The surface covered by the binder is a broad, mostly greasy patch built from helices and the loops beside them. Tyrosine, phenylalanine, tryptophan, methionine, leucine and valine side chains fill its middle, while lysines, an arginine and a few acidic residues lie among them and around the edges. It belongs to a nicotinamidase-related amidase from Bacillaceae, and the chain modelled may be one domain of the full protein. The binder is a 63-residue minibinder that lays two helices across this patch. Every structure and every verdict on binding here is computed from a modelled interface; none was measured.

Target sequence: MSLNKDEPNLPNDIDKSALIFIDVINDFNFADGYELLQHAIPMAERLAKFKKIAKEQNIPVIYVNDHYGNWRYDFRTLVNHCMRNESLGKEVVQQLLPEHGDYHILKPQYSGFFYTPLDLLLDNLNVNKLILTGVSGNMCVQFTANDAYMRGYHLHTPSDAIASRHVEENNKALHLMEKVLKADISPLFYNTE

Starting binder sequence: MDDDFDEELKKKAREQLAYNLANQFAEFLEEVKDMDEEDRIEEIDDFLDFMETMIEEFFEYNR

In silico complex, binder last:
Amino acid sequence: MSLNKDEPNLPNDIDKSALIFIDVINDFNFADGYELLQHAIPMAERLAKFKKIAKEQNIPVIYVNDHYGNWRYDFRTLVNHCMRNESLGKEVVQQLLPEHGDYHILKPQYSGFFYTPLDLLLDNLNVNKLILTGVSGNMCVQFTANDAYMRGYHLHTPSDAIASRHVEENNKALHLMEKVLKADISPLFYNTE
Amino acid sequence: MDDDFDEELKKKAREQLAYNLANQFAEFLEEVKDMDEEDRIEEIDDFLDFMETMIEEFFEYNR
Repeated sequence: MSLNKDEPNLPNDIDKSALIFIDVINDFNFADGYELLQHAIPMAERLAKFKKIAKEQNIPVIYVNDHYGNWRYDFRTLVNHCMRNESLGKEVVQQLLPEHGDYHILKPQYSGFFYTPLDLLLDNLNVNKLILTGVSGNMCVQFTANDAYMRGYHLHTPSDAIASRHVEENNKALHLMEKVLKADISPLFYNTE
Repeated sequence: MDDDFDEELKKKAREQLAYNLANQFAEFLEEVKDMDEEDRIEEIDDFLDFMETMIEEFFEYNR
């Protein structure tokens, strides 16, 4: 019988790891955004809990976020935009508000490495293992995982901290990241009892 | 807004994906060259699914 005790799945090499949030600053105001939101809400709850633990362990937290075509925005402006009353994603953003000491990188589209200084930041932080999380598992997360693999990073793509519009798409993406990109897909929180 | 800029950015992203997949294919051939037939077939199926998925999702994303 399980005792429902959640244990955090911390990396063995904490000092070389980073926690990356892909596209979590998001208003979900797009076609099929509501379906993604339903999966992103419980994901955000787990990410907020894990972020707290990661910061206590001095694991860098990096927001890598599409600016959604808003080339004039800085990150604070993007956060405020996604927190407005018209935003479907306000609940997700509220749980994952950037804090003092968090890093943030805006990306134009596709992969978190695509036309961004992410690799330079990771090098400066002496990081070689990415805990890659966020939305969507079958799109920007998978695109970013592919680039990270090609650049030689070790990948943790936790099954309970990545969301897609549909569970089947998410599970397929996780499976392929595990098999082809050699990613660890173990969850952020184990049920140890 | 400048549609030519957006189209050029999509072209660059497509080129990056193509470059990644080509290099992964070369690495894949090295990884499976000494596997027995049954294991190699399974690895080929997974790799082809990965390539198909990356391509399909890329075009859905950039529609």

In the starting model, the binder's first helix ran past the target's Trp71, Tyr110, Phe114 and Tyr115, then on to Asn146, Asp147 and Met150. It placed Phe5, Leu9, Lys12, Ala13, Gln16, Asn20 and Gln24 along that path, with Glu31 in a salt bridge to the target's Lys182. The second helix set Phe47 and Phe50 against Leu176, Val180 and Leu181, and Met54, Phe58 and Tyr61 around Phe143. Each round below altered the parent sequence, meaning the best design up to that point.

The first round tested p.Ala13Lys, and predicted affinity fell sharply. Ala13 sat in the first helix, its small side chain against the target's Tyr110 and Phe114. The variant gave no pose that could be trusted, so its new contacts are unknown. A likely reason is size: a long, charged lysine has little room where an alanine fitted closely between aromatic rings. The parent sequence was kept.

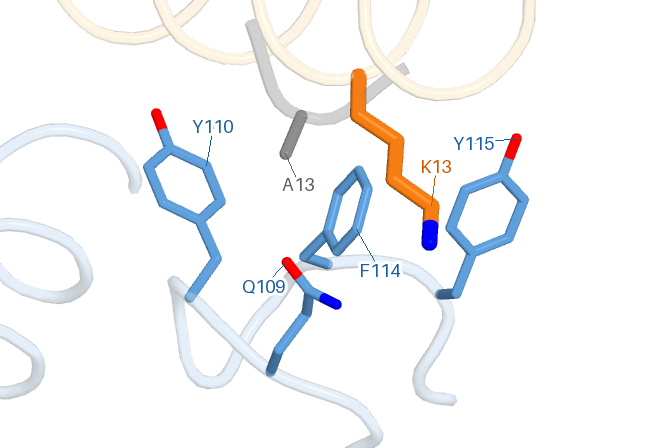
Close-up of p.Ala13Lys, laid onto the earlier design's pose, with the old side chain in gray, the new one in orange and target residues Gln109, Tyr110, Phe114 and Tyr115 in blue. The close-ups each come from a single predicted structure, whose polar contacts are dashed; the description keeps to bonds found in a majority of the models.

Next came p.Lys12Ile/p.Gln16Phe, a pair the model expected to reduce affinity greatly. Both residues lay on the first helix, Lys12 against the target's Phe114 and Tyr115, and Gln16 against Tyr110. Again the variant had no reliable pose. Added greasiness did not pay here, even beside aromatic residues; perhaps the bulkier phenylalanine fitted poorly, but the two substitutions were never separated. The parent sequence stood.

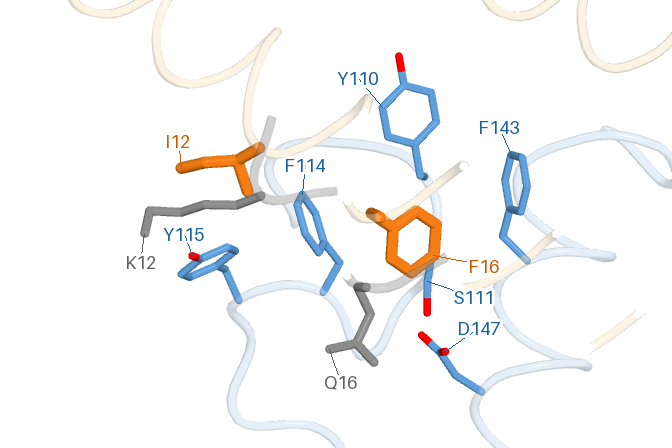
Close-up of p.Lys12Ile/p.Gln16Phe, with target residues Tyr110, Ser111, Phe114, Tyr115, Phe143 and Asp147.

The third round joined two second-helix substitutions, p.Asp46Glu/p.Glu57Lys, and was predicted to weaken binding severely. Asp46 had only grazed the target near Lys179 and Val180. Glu57 hydrogen-bonded to Asn138 and lay near the target's Glu169, an acid facing an acid. Lysine should have eased that repulsion, so simple charge does not account for the loss, and without a dependable pose the contacts cannot either. Neither substitution can be blamed alone, and neither was carried forward.

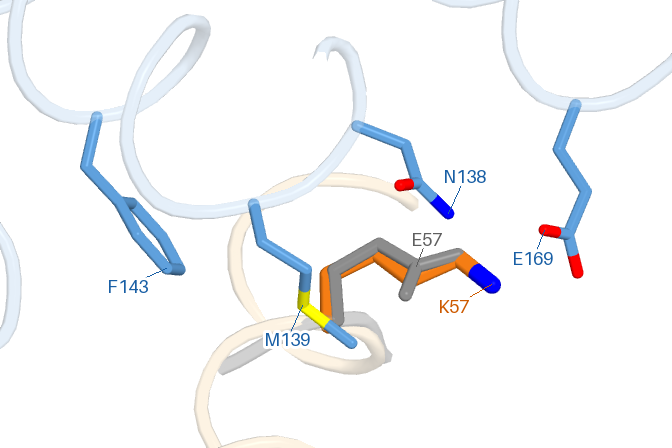
Close-up of p.Glu57Lys from the paired variant, with target residues Asn138, Met139, Phe143 and Glu169.

With p.Phe47Val, the predicted effect was strongly negative. Phe47, on the second helix, rested its ring on the target's Val180. Valine is also hydrophobic but much smaller, so it probably covered less of that greasy surface. No trustworthy pose emerged to confirm this, and the parent sequence was unchanged.

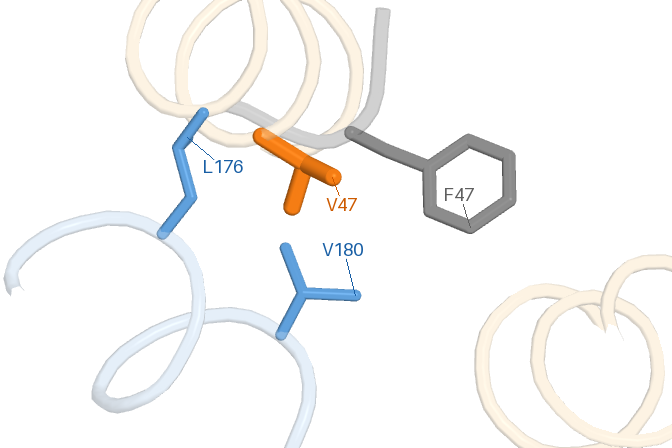
Close-up of p.Phe47Val, laid onto the earlier design's pose, with target residues Leu176 and Val180.

The fifth round returned to position 57 with p.Glu57Ser, which the model judged more likely to bind. The glutamate's hydrogen bond to Asn138 gave way to one from serine to that residue's backbone, and serine also touched Phe143. The change removed a negative charge from the neighbourhood of the target's Glu169, a plausible source of the gain. This variant became the new parent sequence.

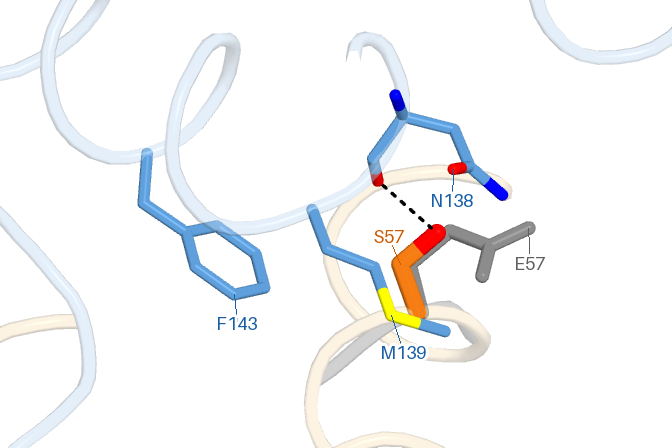
Close-up of p.Glu57Ser, with target residues Asn138, Met139 and Phe143.

For p.Met54Thr, one turn back along the same helix, predicted affinity fell. Met54 had nestled against the target's Gln142, Phe143 and Asn146; threonine kept only a hydrogen bond to Gln142. Elsewhere the binder's Met1 reached Trp71 and Asp49 formed a salt bridge with Lys172, yet these did not make up the difference. The loss of hydrophobic contact with Phe143 probably mattered most. Methionine stayed.

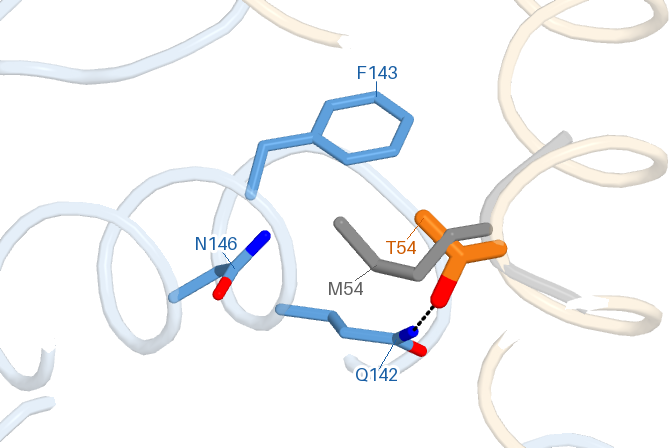
Close-up of p.Met54Thr, with target residues Gln142, Phe143 and Asn146.

Round seven tried p.Ser57Asn and left predicted affinity about where it was. Asparagine preserved the hydrogen bond to the backbone of Asn138 but gave up serine's contact with Phe143. Both side chains are small, polar and uncharged, which may be why the model barely distinguished them. Serine remained in the parent sequence.

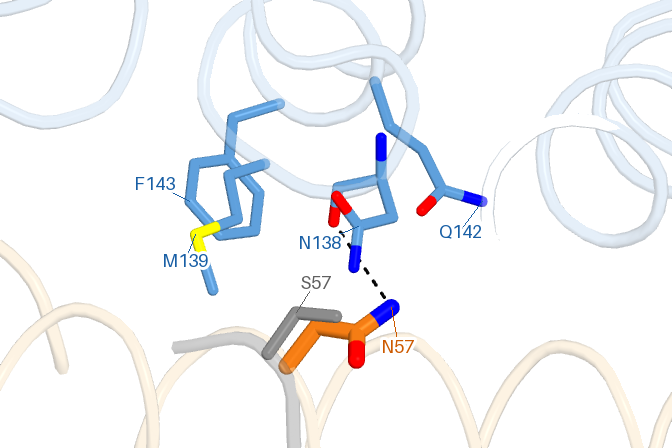
Close-up of p.Ser57Asn, with target residues Asn138, Met139, Gln142 and Phe143.

The substitution p.Phe50Ile came next, and the design was far less likely to bind, by the model. Phe50 faced a hydrophobic pocket on the target formed by Leu176, Val180 and Leu181. Isoleucine is just as greasy but lacks the broad ring, so it may have filled the space less well. The variant's pose was too uncertain to show what replaced those contacts, and the phenylalanine was retained.

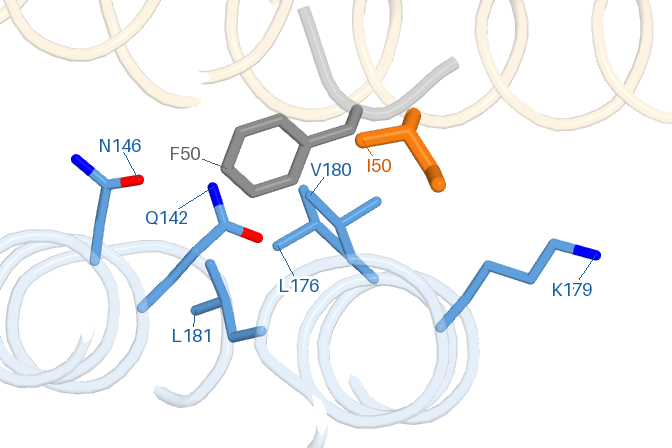
Close-up of p.Phe50Ile, with target residues Gln142, Asn146, Leu176, Lys179, Val180 and Leu181.

Round nine combined p.Leu17Ile/p.Tyr61Ser, one substitution on each helix, and was predicted to weaken binding greatly. Ile17 still met Tyr110 and added Phe143. Tyr61 had hydrogen-bonded to the target's Asp66 while packing on Gln109, Met139, Cys140 and Phe143; serine merely grazed Met139 and Arg165. Losing that large aromatic side chain is the likelier cause, although the pair was not split. The parent sequence held.

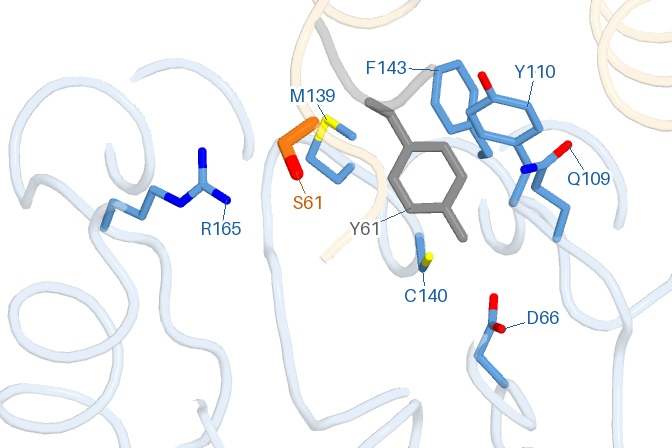
Close-up of p.Tyr61Ser from the paired variant, with target residues Asp66, Gln109, Tyr110, Met139, Cys140, Phe143 and Arg165.

In round ten, p.Asp49Glu brought no real change in predicted affinity. Asp49 lay on the second helix against Leu176. The longer glutamate kept that contact and added a salt bridge to the target's Lys172. Such a bridge at an exposed edge may be worth little, since water competes for both charges. Aspartate was kept.

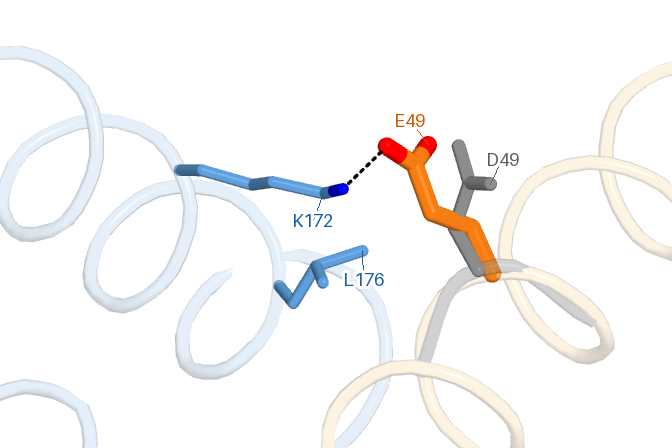
Close-up of p.Asp49Glu, with target residues Lys172 and Leu176.

Position 57 was then given a large ring, p.Ser57Phe, and the change was expected to reduce affinity. Phenylalanine packed on Asn138 but lost both the hydrogen bond to that residue's backbone and the contact with Phe143. Some contacts farther away, from Glu27 and Asp49, disappeared too. The ring was probably too bulky for a spot that had accepted serine and asparagine equally. Serine stayed in place.

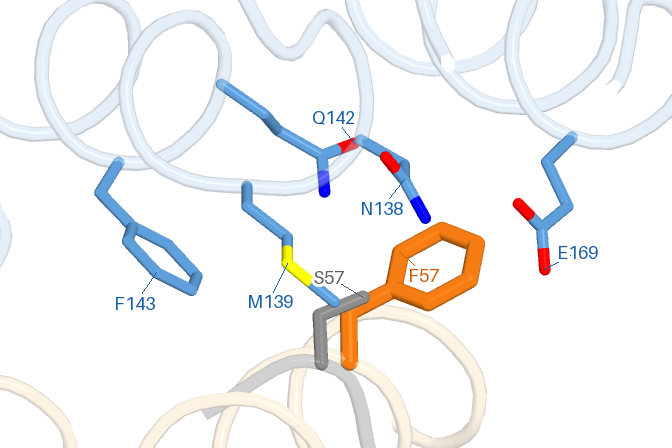
Close-up of p.Ser57Phe, with target residues Asn138, Met139, Gln142, Phe143 and Glu169.

Round twelve made the substitution p.Glu31Leu near the end of the first helix, and predicted affinity dropped steeply. Glu31 had formed a salt bridge with the target's Lys182, whereas Leu31 found no lasting partner. Contacts from Asp49 and Thr53 to Leu176 also vanished. The simplest inference is that a positively charged lysine was left without its acidic partner. The glutamate was retained.

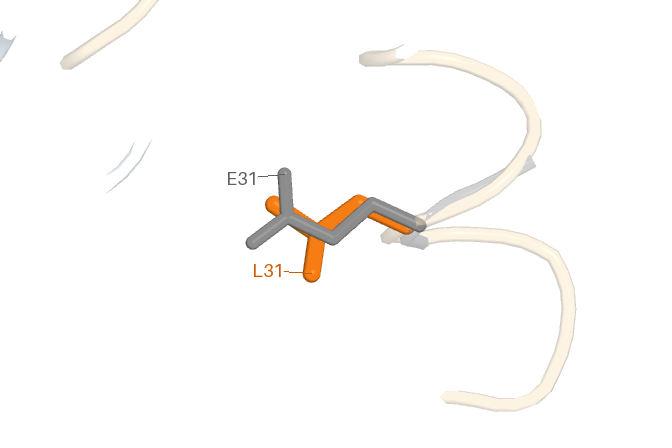
Close-up of p.Glu31Leu, with the old binder laid onto the new pose and no target residue close enough to be drawn.

One turn earlier on that helix, p.Glu27Leu had a predicted effect close to neutral. Glu27 had packed on and hydrogen-bonded to Tyr149, while leucine only skimmed Tyr149 and Met150. Gln24 picked up a contact with Asn146, which may have offset part of the loss, though the contacts do not settle it. The parent sequence did not change.

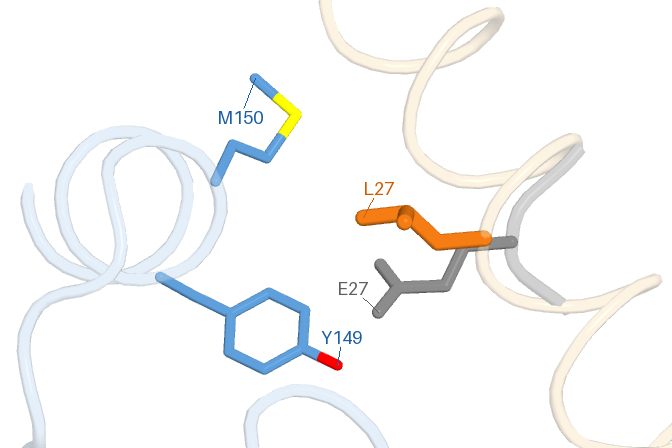
Close-up of p.Glu27Leu, with target residues Tyr149 and Met150.

Round fourteen revisited position 49 with p.Asp49Leu, and the model again saw hardly any difference. Leucine packed on Leu176 and on the carbon-rich part of Lys172. Since an acid, a longer acid and a greasy residue were all rated alike, this position seems to contribute little to predicted binding. Aspartate remained.

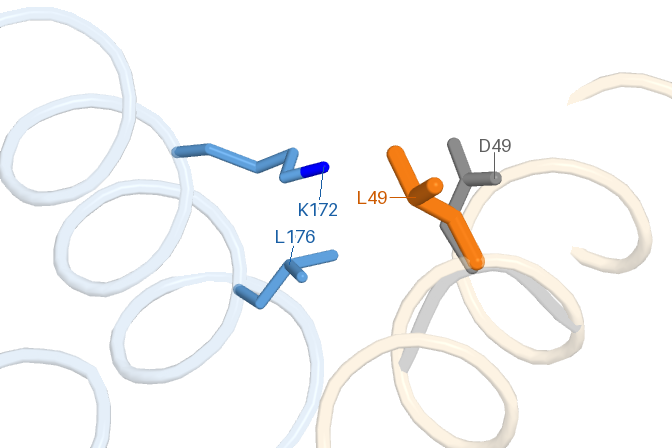
Close-up of p.Asp49Leu, with target residues Lys172 and Leu176.

The next pair, p.Asn20Ala/p.Glu27Asp, also left predicted affinity essentially level. Asn20, midway along the first helix, lost its hydrogen bond to the target's Asp147, and alanine made only slight contact there. Asp27 kept both the hydrogen bond and the packing that Glu27 had made with Tyr149. The bond to Asp147 may therefore have been worth little, though a paired test cannot prove it. Neither substitution was adopted.

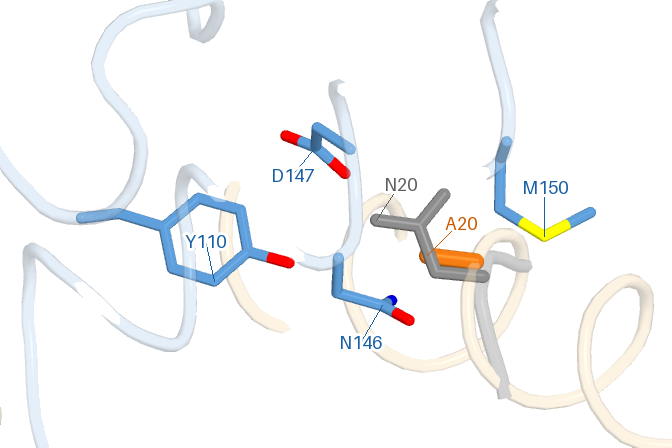
Close-up of p.Asn20Ala from the paired variant, with target residues Tyr110, Asn146, Asp147 and Met150.

Round sixteen introduced p.Asn20Asp/p.Gln24Met, and the pair was predicted to strengthen binding. Asp20 came close to the target's Asp147, an unfavourable meeting of like charges, while Met24 packed on both Tyr149 and Met150. The better-matched hydrophobic contact at 24 is the likelier source of the gain, but the two were not tested apart. Gln16 also gained a hydrogen bond to Asp147, and Glu27 drew back from Tyr149. Both substitutions entered the parent sequence.

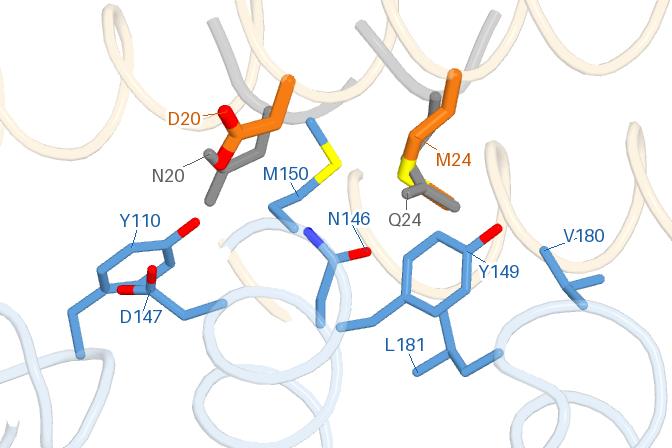
Close-up of p.Asn20Asp/p.Gln24Met, with target residues Tyr110, Asn146, Asp147, Tyr149, Met150, Val180 and Leu181.

Round seventeen replaced the now loosely placed glutamate, p.Glu27Lys, and predicted affinity rose. Lys27 packed on the target's Tyr149 and Met150, where Glu27 had scarcely made contact. Lysine's long carbon chain can lie against such residues, and its positive charge is compatible with an aromatic ring, which may explain the gain. Leucine had brought no benefit here, but it was tested while position 24 was still glutamine. Several first-helix contacts near Phe114 and Tyr115 also shifted. Lysine was carried forward.

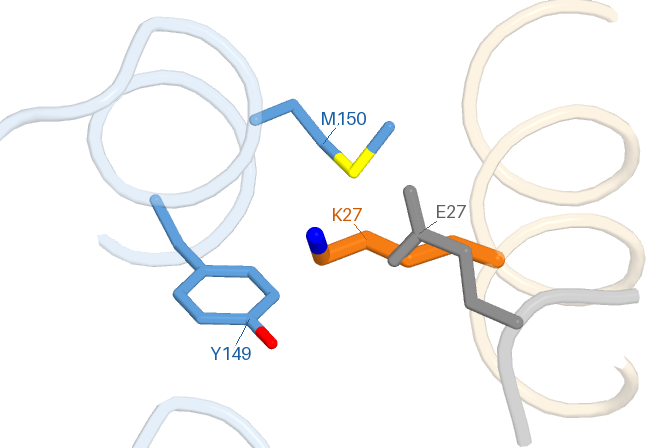
Close-up of p.Glu27Lys, with target residues Tyr149 and Met150.

That variant was the best design of the run. It differs from the starting binder by p.Asn20Asp/p.Gln24Met/p.Glu27Lys/p.Glu57Ser, and its predicted affinity is far higher than the starting design's.

Final binder sequence: MDDDFDEELKKKAREQLAYDLANMFAKFLEEVKDMDEEDRIEEIDDFLDFMETMIESFFEYNR

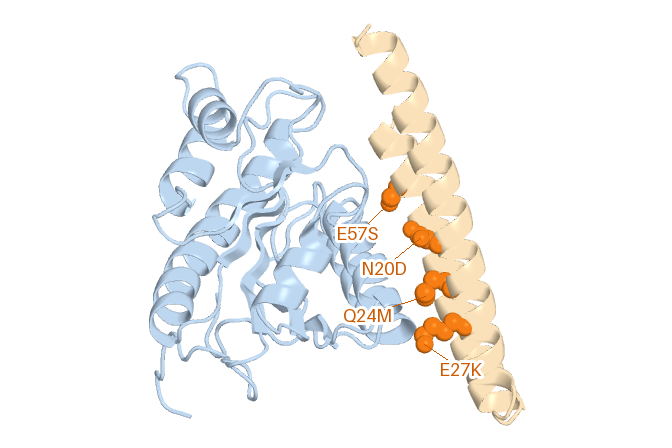
The whole final complex, with the target in pale blue, the binder in pale orange and the side chains that differ from the start as orange spheres.

Taken together, the predictions favor a binder that meets this target's greasy centre with large hydrophobic side chains of the right shape. On the second helix, that means phenylalanine at 47 and 50, facing Leu176, Val180 and Leu181, and methionine at 54 against Phe143; smaller replacements were all rated worse. Tyrosine at 61 appears valuable because it combines a broad ring with a hydrogen bond to Asp66, though its loss was tested only alongside a change at 17.

Position 57 calls for something small, polar and uncharged. Serine and asparagine were rated alike, glutamate and phenylalanine fared worse, and lysine failed in a pair. On the first helix, position 13 favors a small residue, and Glu31 should stay acidic opposite Lys182. Around Tyr149 and Met150, methionine at 24 and lysine at 27 look favorable, with the caveat that methionine arrived together with aspartate at 20. Position 49 tolerated every change tried, so it is a poor place to look for gains.

The main things to avoid are trimming the phenylalanines, crowding positions 13 and 57, and removing the acid that faces Lys182. Nor is extra hydrophobicity a reliable remedy: it accompanied a predicted gain at 24, but not at 12 and 16 together, nor at 27, 31, 49 or 57. What the model rewarded was a side chain suited to its particular neighbours.